# Editing a nanobody against a cupin protein

The target is a cupin domain-containing protein from Rhodocyclales.

Target sequence: MIFRHNDMHVEHKTGIHDGQGEVSLRYLIERNTHPNLRLLTWMHVAPGASVGLHHHRLETEYYLLLKGAVRVNDNGSISDMHAGDLLQTASGQGHALENIGDETADLLVFVVTHAEHPLNTRSSV

Starting nanobody, numbered sequentially along the chain: QVQLVESGGGLVQPGRSLRLSCAASGYDLSLFSVAWYRQAPGKQRELVASIYVRGGTNYADSVKGRFTISRDNGKNTVYLQMNSLKPEDTAVYYCNVGLLNYWGQGTQVTVSS

A model of the two together, with the target as the first chain:
Amino acid sequence: MIFRHNDMHVEHKTGIHDGQGEVSLRYLIERNTHPNLRLLTWMHVAPGASVGLHHHRLETEYYLLLKGAVRVNDNGSISDMHAGDLLQTASGQGHALENIGDETADLLVFVVTHAEHPLNTRSSV
Amino acid sequence: QVQLVESGGGLVQPGRSLRLSCAASGYDLSLFSVAWYRQAPGKQRELVASIYVRGGTNYADSVKGRFTISRDNGKNTVYLQMNSLKPEDTAVYYCNVGLLNYWGQGTQVTVSS
């Protein structure tokens, strides 16, 4: 099944996780479509915009940088990411991201839930 | 260890000006975006102004044209110039490096006749 670009839900936000500036999320699949894939989005981060520091619990989040330049807080370590780089933030870890470039940064973002995650432990009878 | 120290707050009459300073130690502040937030009693903390790594700025609508954020990398310091102060600007002002989740202790600004 092909998911068409123009049919995808786009959410525009300012200040994700107490970050700054404009970030948009294109949902490549609808949430709750797959029990272990909580999130699959194409994220656009405007120049200077950020996703604030936050922590994950019982899930792992991946940021794949497709375009642009971002600076990340990788569980306390500051590093720059370039196109093709992948950031993994495991359960119990935190991360933050800031677009340090002059153009929109594009990221593929996805979250895999662990067996004990509330979405996996909730009974759907 | 990183510290952010705000200064320059005080009691002023409406229409007057103040300049707040946010001085960093332990890190090069020029590598990060810096923001000023404020919090009035009983209210949520709100973004006032930001200065980005490449020099771009952003302002809350309530302060546009009155407040100016700037940085002096030689002094490892970010400033908030607050002109035409109003009673509604009364708050504790905090500086923040969001990427590190570093916050200053805050500086009180009180605008009262």

All structures and outcomes here are computed predictions about the interface, not measurements.

Trial 1. What does A35T do in the binder's CDR1, where A35 only grazes target Q20? Prediction: the effect is neutral, and the starting design stays. T35 hydrogen-bonds to Q20, with no evident benefit.

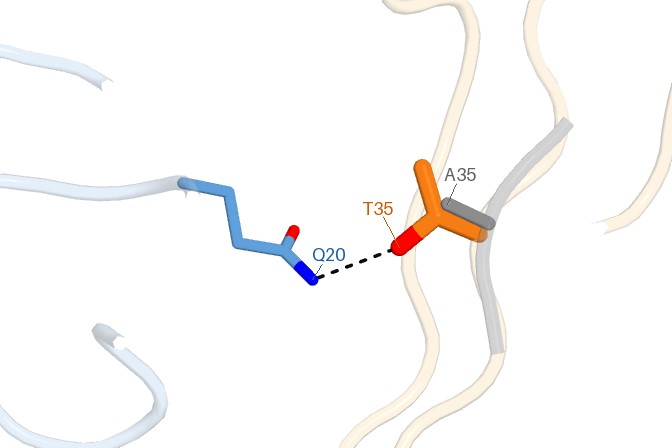
A35T beside target Q20, with the old side chain gray, the new one orange and target residues blue. In every panel, a dashed line is a polar contact in that particular model; the description keeps to bonds found in a majority of the models.

Trial 2. Binder S33 in CDR1 hydrogen-bonds to target E98, while V53 in CDR2 brushes target E98 and I100. How does S33R+V53G fare? Prediction: it ranks far worse, with no reliable binding pose. Arginine could complement glutamate's charge but may be too long here, and glycine may loosen CDR2.

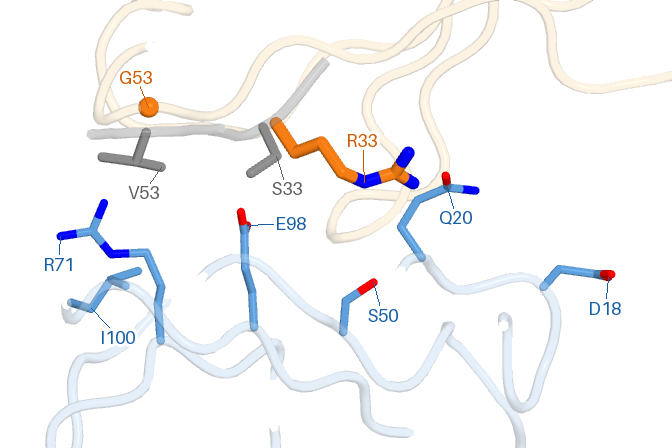
S33R+V53G near target Q20, R71, E98 and I100.

Trial 3. In the binder's CDR3, L99 packs against target R71, V72, N73, I78, A96 and L97, and its backbone hydrogen-bonds to N73. Binder L100 also rests on I78. What follows from L99Y+L100F? Prediction: affinity is expected to fall sharply. No convincing complex emerges, perhaps because the rings crowd this patch.

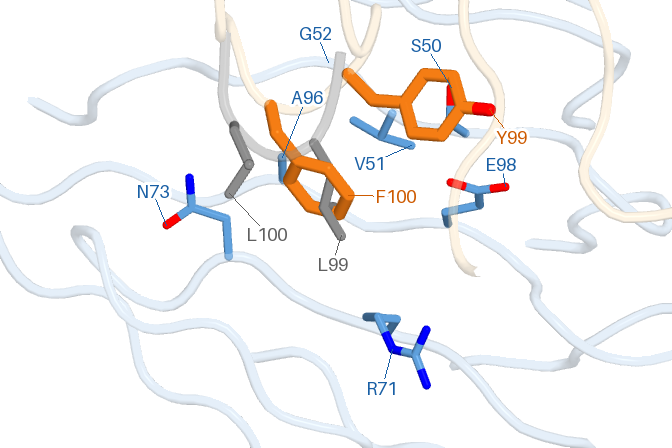
L99Y+L100F with target R71, N73, A96 and E98.

Trial 4. What about F32K+L99Q, which changes the binder's F32, a CDR1 residue skimming target I78, and L99, nestled against the target's strands? Prediction: the effect is strongly negative, and the pose is uncertain. Polar replacements may suit this largely hydrophobic patch poorly.

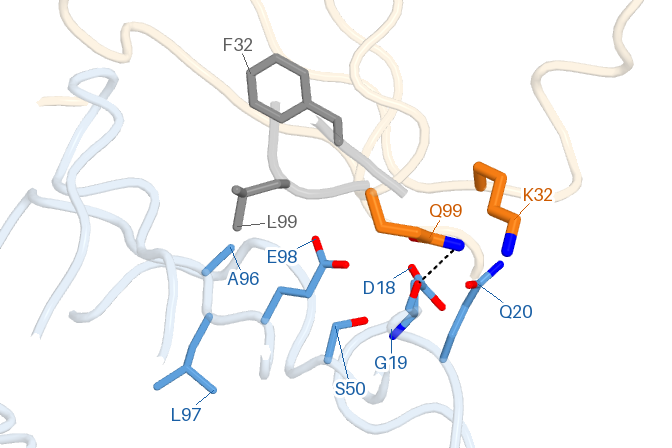
F32K+L99Q near target A96, L97 and E98.

Trial 5. Binder V53 lightly touches target E98 and I100, and binder L100 lies against target I78. What does V53Y+L100Y do? Prediction: the design is expected to bind more weakly. Y53 packs on target R71 and I100, and Y100 keeps the I78 contact. However, binder R54 loses its hydrogen bond to the target's I100 backbone and binder L99 stops packing on N73, suggesting that the added bulk displaces neighbors.

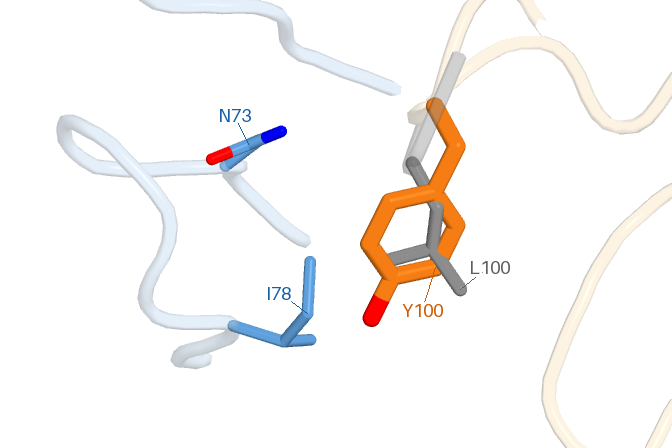
L100Y beside target N73 and I78.

Trial 6. How does S33Q+L99V fare, replacing the binder serine that bonds to target E98 and the leucine lying against target A96 and L97? Prediction: a much weaker binder is expected, with no dependable pose. Glutamine may be too long for serine's place, or valine too short for leucine's.

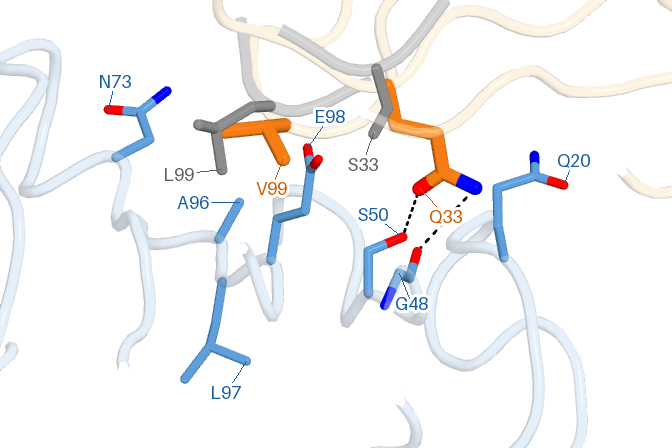
S33Q+L99V with target N73, A96, L97 and E98.

Trial 7. Binder R54 in CDR2 packs on target G101 and D102, forms a salt bridge with D102 and hydrogen-bonds to the target's I100 backbone. What happens with S33K+R54Y, which also replaces the serine bonded to target E98? Prediction: it ranks far worse and cannot be placed with confidence. Lysine may fit poorly at 33, though either edit could be responsible.

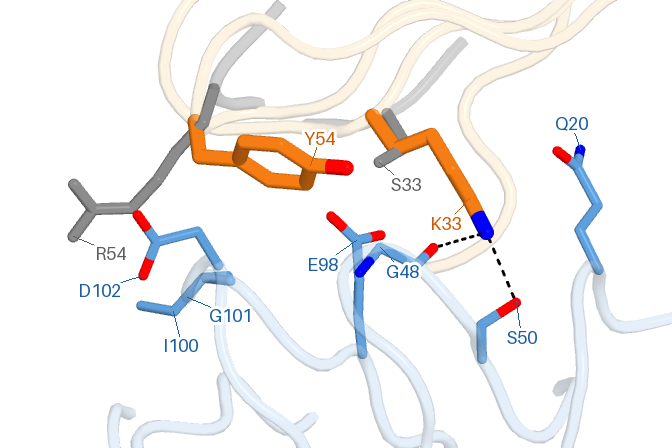
S33K+R54Y near target E98, I100, G101 and D102.

Trial 8. In the binder's CDR2, S50 hydrogen-bonds to target Q20 and Y52 lies against target G48. What is the effect of S50V+Y52K? Prediction: it is negative. V50 and K52 pack on the same partners, but valine cannot make serine's hydrogen bond, and lysine probably covers glycine less well than a flat ring.

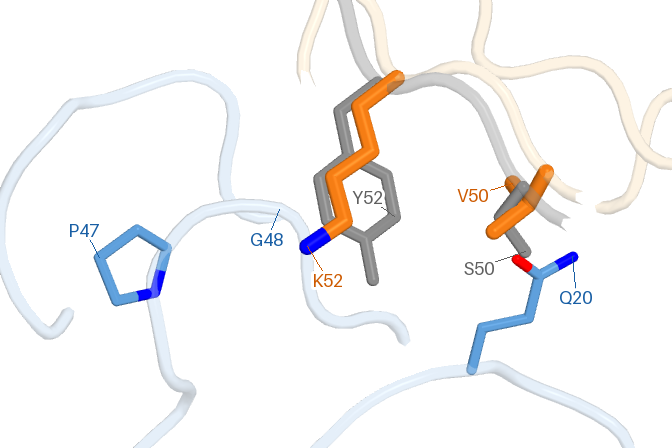
S50V+Y52K with target Q20, P47 and G48.

Trial 9. What does S33L+R54K do, given that binder S33 bonds to target E98 and R54 grips the target loop from I100 to D102? Prediction: it is expected to reduce affinity. L33 packs on target Q20 and E98 and bonds to E98 through its backbone, while binder Y37 gains a hydrogen bond to Q20. K54 merely packs on D102. The lost side-chain bonds may outweigh these gains.

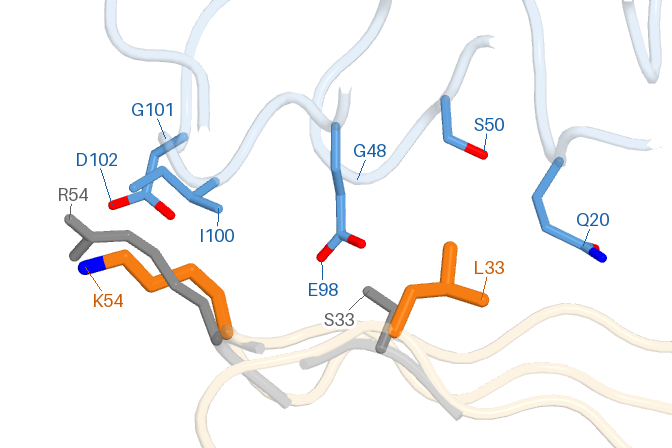
S33L+R54K with target Q20, E98 and D102.

Trial 10. Binder A35 grazes target Q20, and G98 in CDR3 grazes target L53. Where does A35L+G98S rank? Prediction: about level with the starting design, which stays. Binder L35 and Y52 now pack on Q20, while S98 only brushes the target. As in trial 1, more contact from position 35 seems to add little.

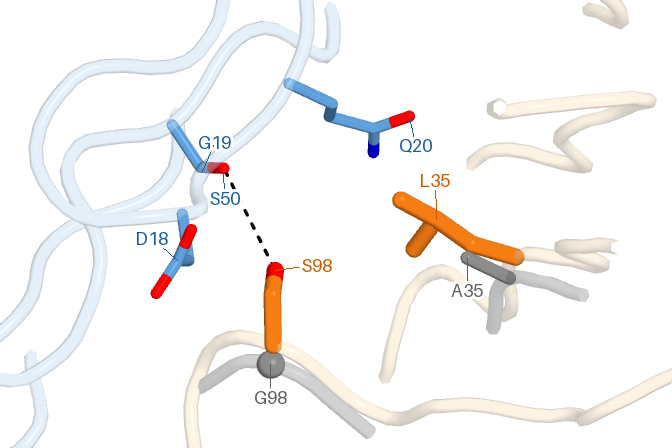
A35L+G98S near target D18, G19 and Q20.

Trial 11. S33Y+R54H puts rings in place of the binder side chains bonded to target E98 and D102. What results? Prediction: far weaker binding is expected, and no credible pose appears. Tyrosine may crowd E98, but its effect cannot be separated from histidine's.

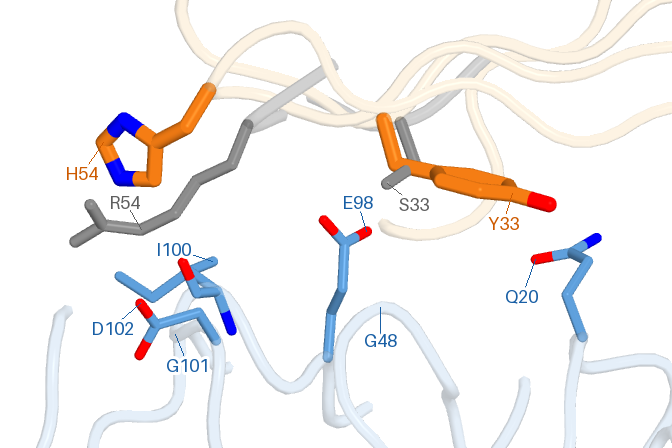
S33Y+R54H near target E98, G101 and D102.

Trial 12. What does R54N do alone, replacing the binder arginine that bonds to target D102 and the I100 backbone? Prediction: it is expected to enhance affinity, and it becomes the best design so far. N54 hydrogen-bonds to the backbone of target G101, and binder V53 settles against target I100. A short amide may fit this loop more closely, making the salt bridge dispensable.

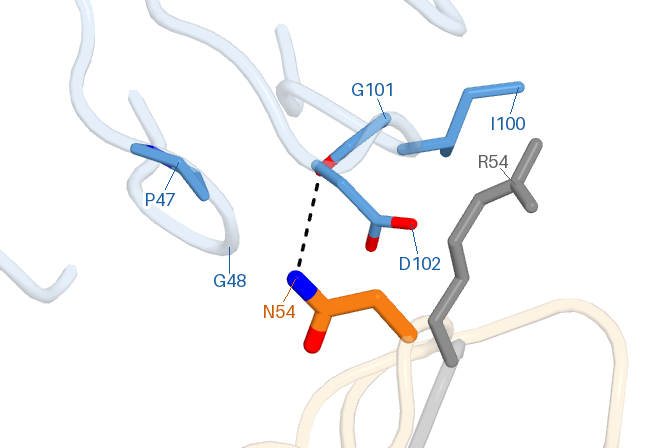
R54N with target I100, G101 and D102.

Trial 13. In the best design so far, binder F32 packs on target I78 and binder S50 bonds to target Q20. How does F32H+S50N compare? Prediction: it ranks far worse. N50 both bonds to and packs on Q20, while H32 only skims target R71, I78 and E98. Lost hydrophobic packing may contribute, but the contacts do not explain so large a drop.

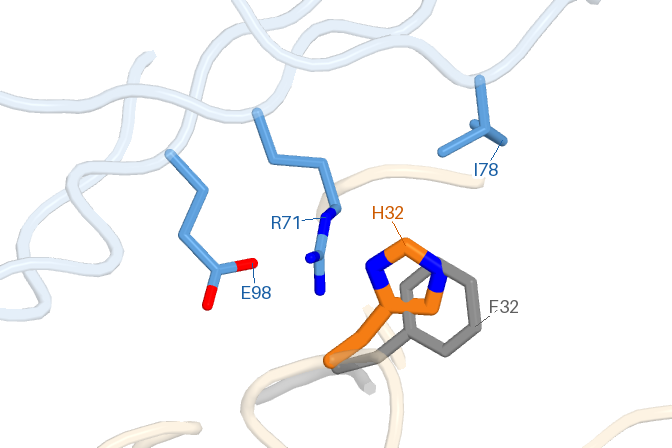
F32H near target R71, I78 and E98.

Trial 14. What about F32S+L99M, changing the binder's ring on target I78 and its leucine on the target's strands? Prediction: the design is expected to bind more tightly, and both edits carry forward. S32 only brushes target E98. M99 keeps the backbone bond to N73 and packs on target R71, N73, I78, A96 and E98. Binder Y37, S50 and Y52 gain contacts with target Q20, while binder L100 leaves I78. Flexible methionine may let the interface settle, though neither edit is tested alone.

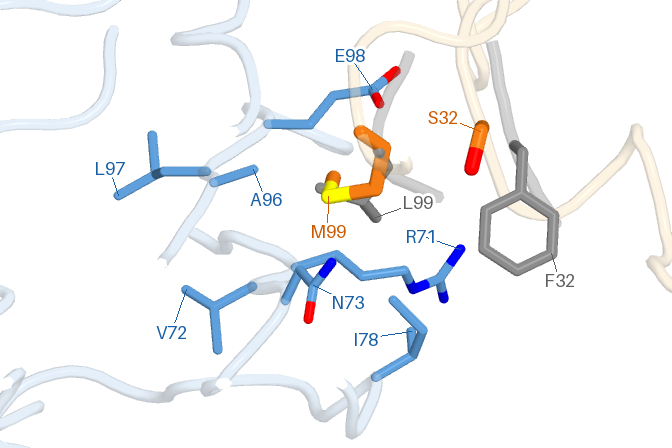
F32S+L99M with target R71, N73, I78, A96 and E98.

Trial 15. Binder N54 bonds to the backbone of target G101, and binder G98 now shares a backbone hydrogen bond with target L53. What does N54Y+G98I do? Prediction: the effect is negative. Y54 packs on target P47, G48, G101 and D102, and I98 on target Q20, but both hydrogen bonds disappear. Binder S50 and Y52 also stop packing on Q20. Added bulk seems a poor exchange, even with a new bond from binder S32 to target E98.

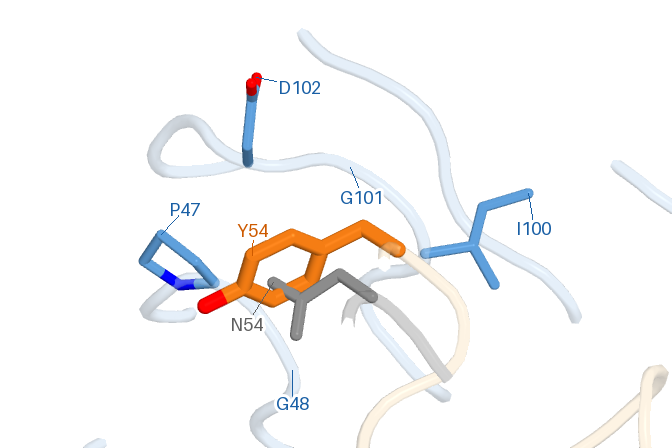
N54Y with target P47, G48, G101 and D102.

Trial 16. Binder M99 sits among target R71, N73, I78, A96 and E98. How does M99Y fare? Prediction: a far weaker binder is expected, with no trustworthy pose. This lone edit suggests that tyrosine is too bulky or rigid here, consistent with trial 3.

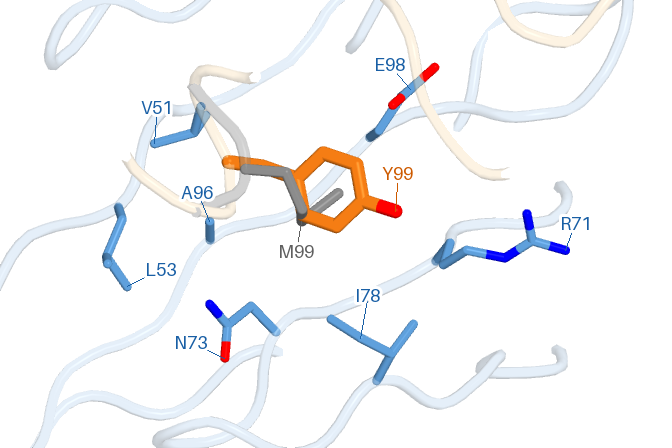
M99Y near target R71, N73, I78 and A96.

Trial 17. Binder S32 barely reaches target E98, and N101 in CDR3 packs on target L53. What follows from S32F+N101G? Prediction: it ranks better, and both edits are kept. F32 again packs on target I78, while binder G101 only grazes L53. Binder M99 trades packing on N73 and I78 for L97, and framework W103 reaches target D18. Restored hydrophobic contact, a more flexible CDR3, or both may account for the gain.

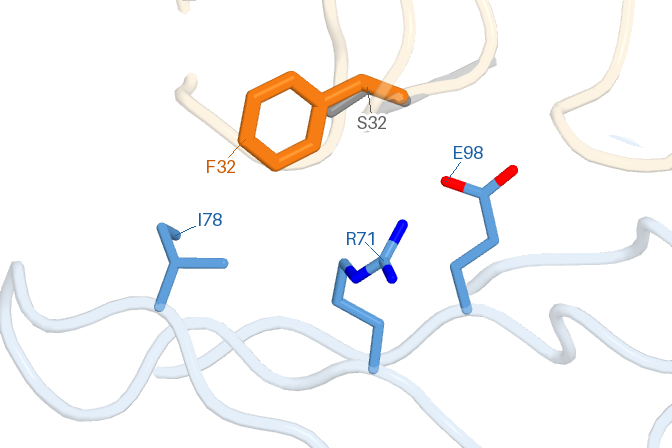
S32F beside target R71, I78 and E98.

The best design overall carries R54N+L99M+N101G. It ranks far better than the start, and its interface is predicted with confidence.

Final sequence: QVQLVESGGGLVQPGRSLRLSCAASGYDLSLFSVAWYRQAPGKQRELVASIYVNGGTNYADSVKGRFTISRDNGKNTVYLQMNSLKPEDTAVYYCNVGMLGYWGQGTQVTVSS

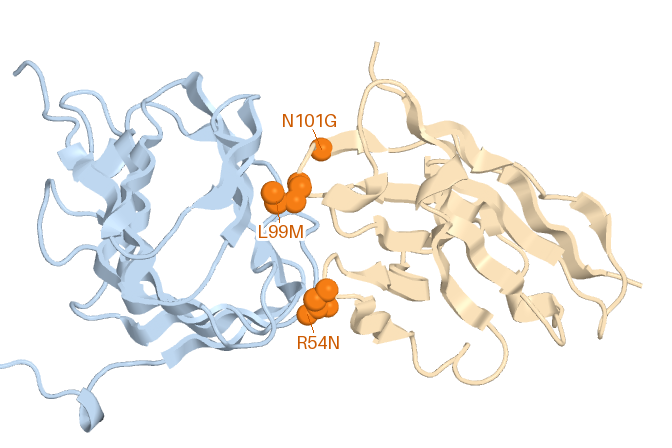
The final complex, with the target pale blue, the binder pale orange and side chains that differ from the start as orange spheres.

What does this target want from a binder? The predictions favor a flexible hydrophobic side chain, methionine or leucine, at binder position 99, against target R71, V72, A96 and L97. Phenylalanine at 32 covers target I78, although a design with serine there also fares well. Backbone hydrogen bonds from binder L31, G98 and M99 to target R71, L53 and N73, respectively, support this core.

Around it, the predictions favor small polar side chains: binder S33 for target E98, S50 for target Q20, and N54 for the target's G101 backbone. Binder Y37 and Y52 also engage Q20, V53 rests on target I100, and glycine suits binder position 101.

The clearest thing to avoid is tyrosine at 99. Glutamine or valine there, larger residues at 33, rings at 54, and lysine or histidine at 32 also fare poorly, though only in paired edits. Extra contact alone, as at position 35, brings no predicted gain.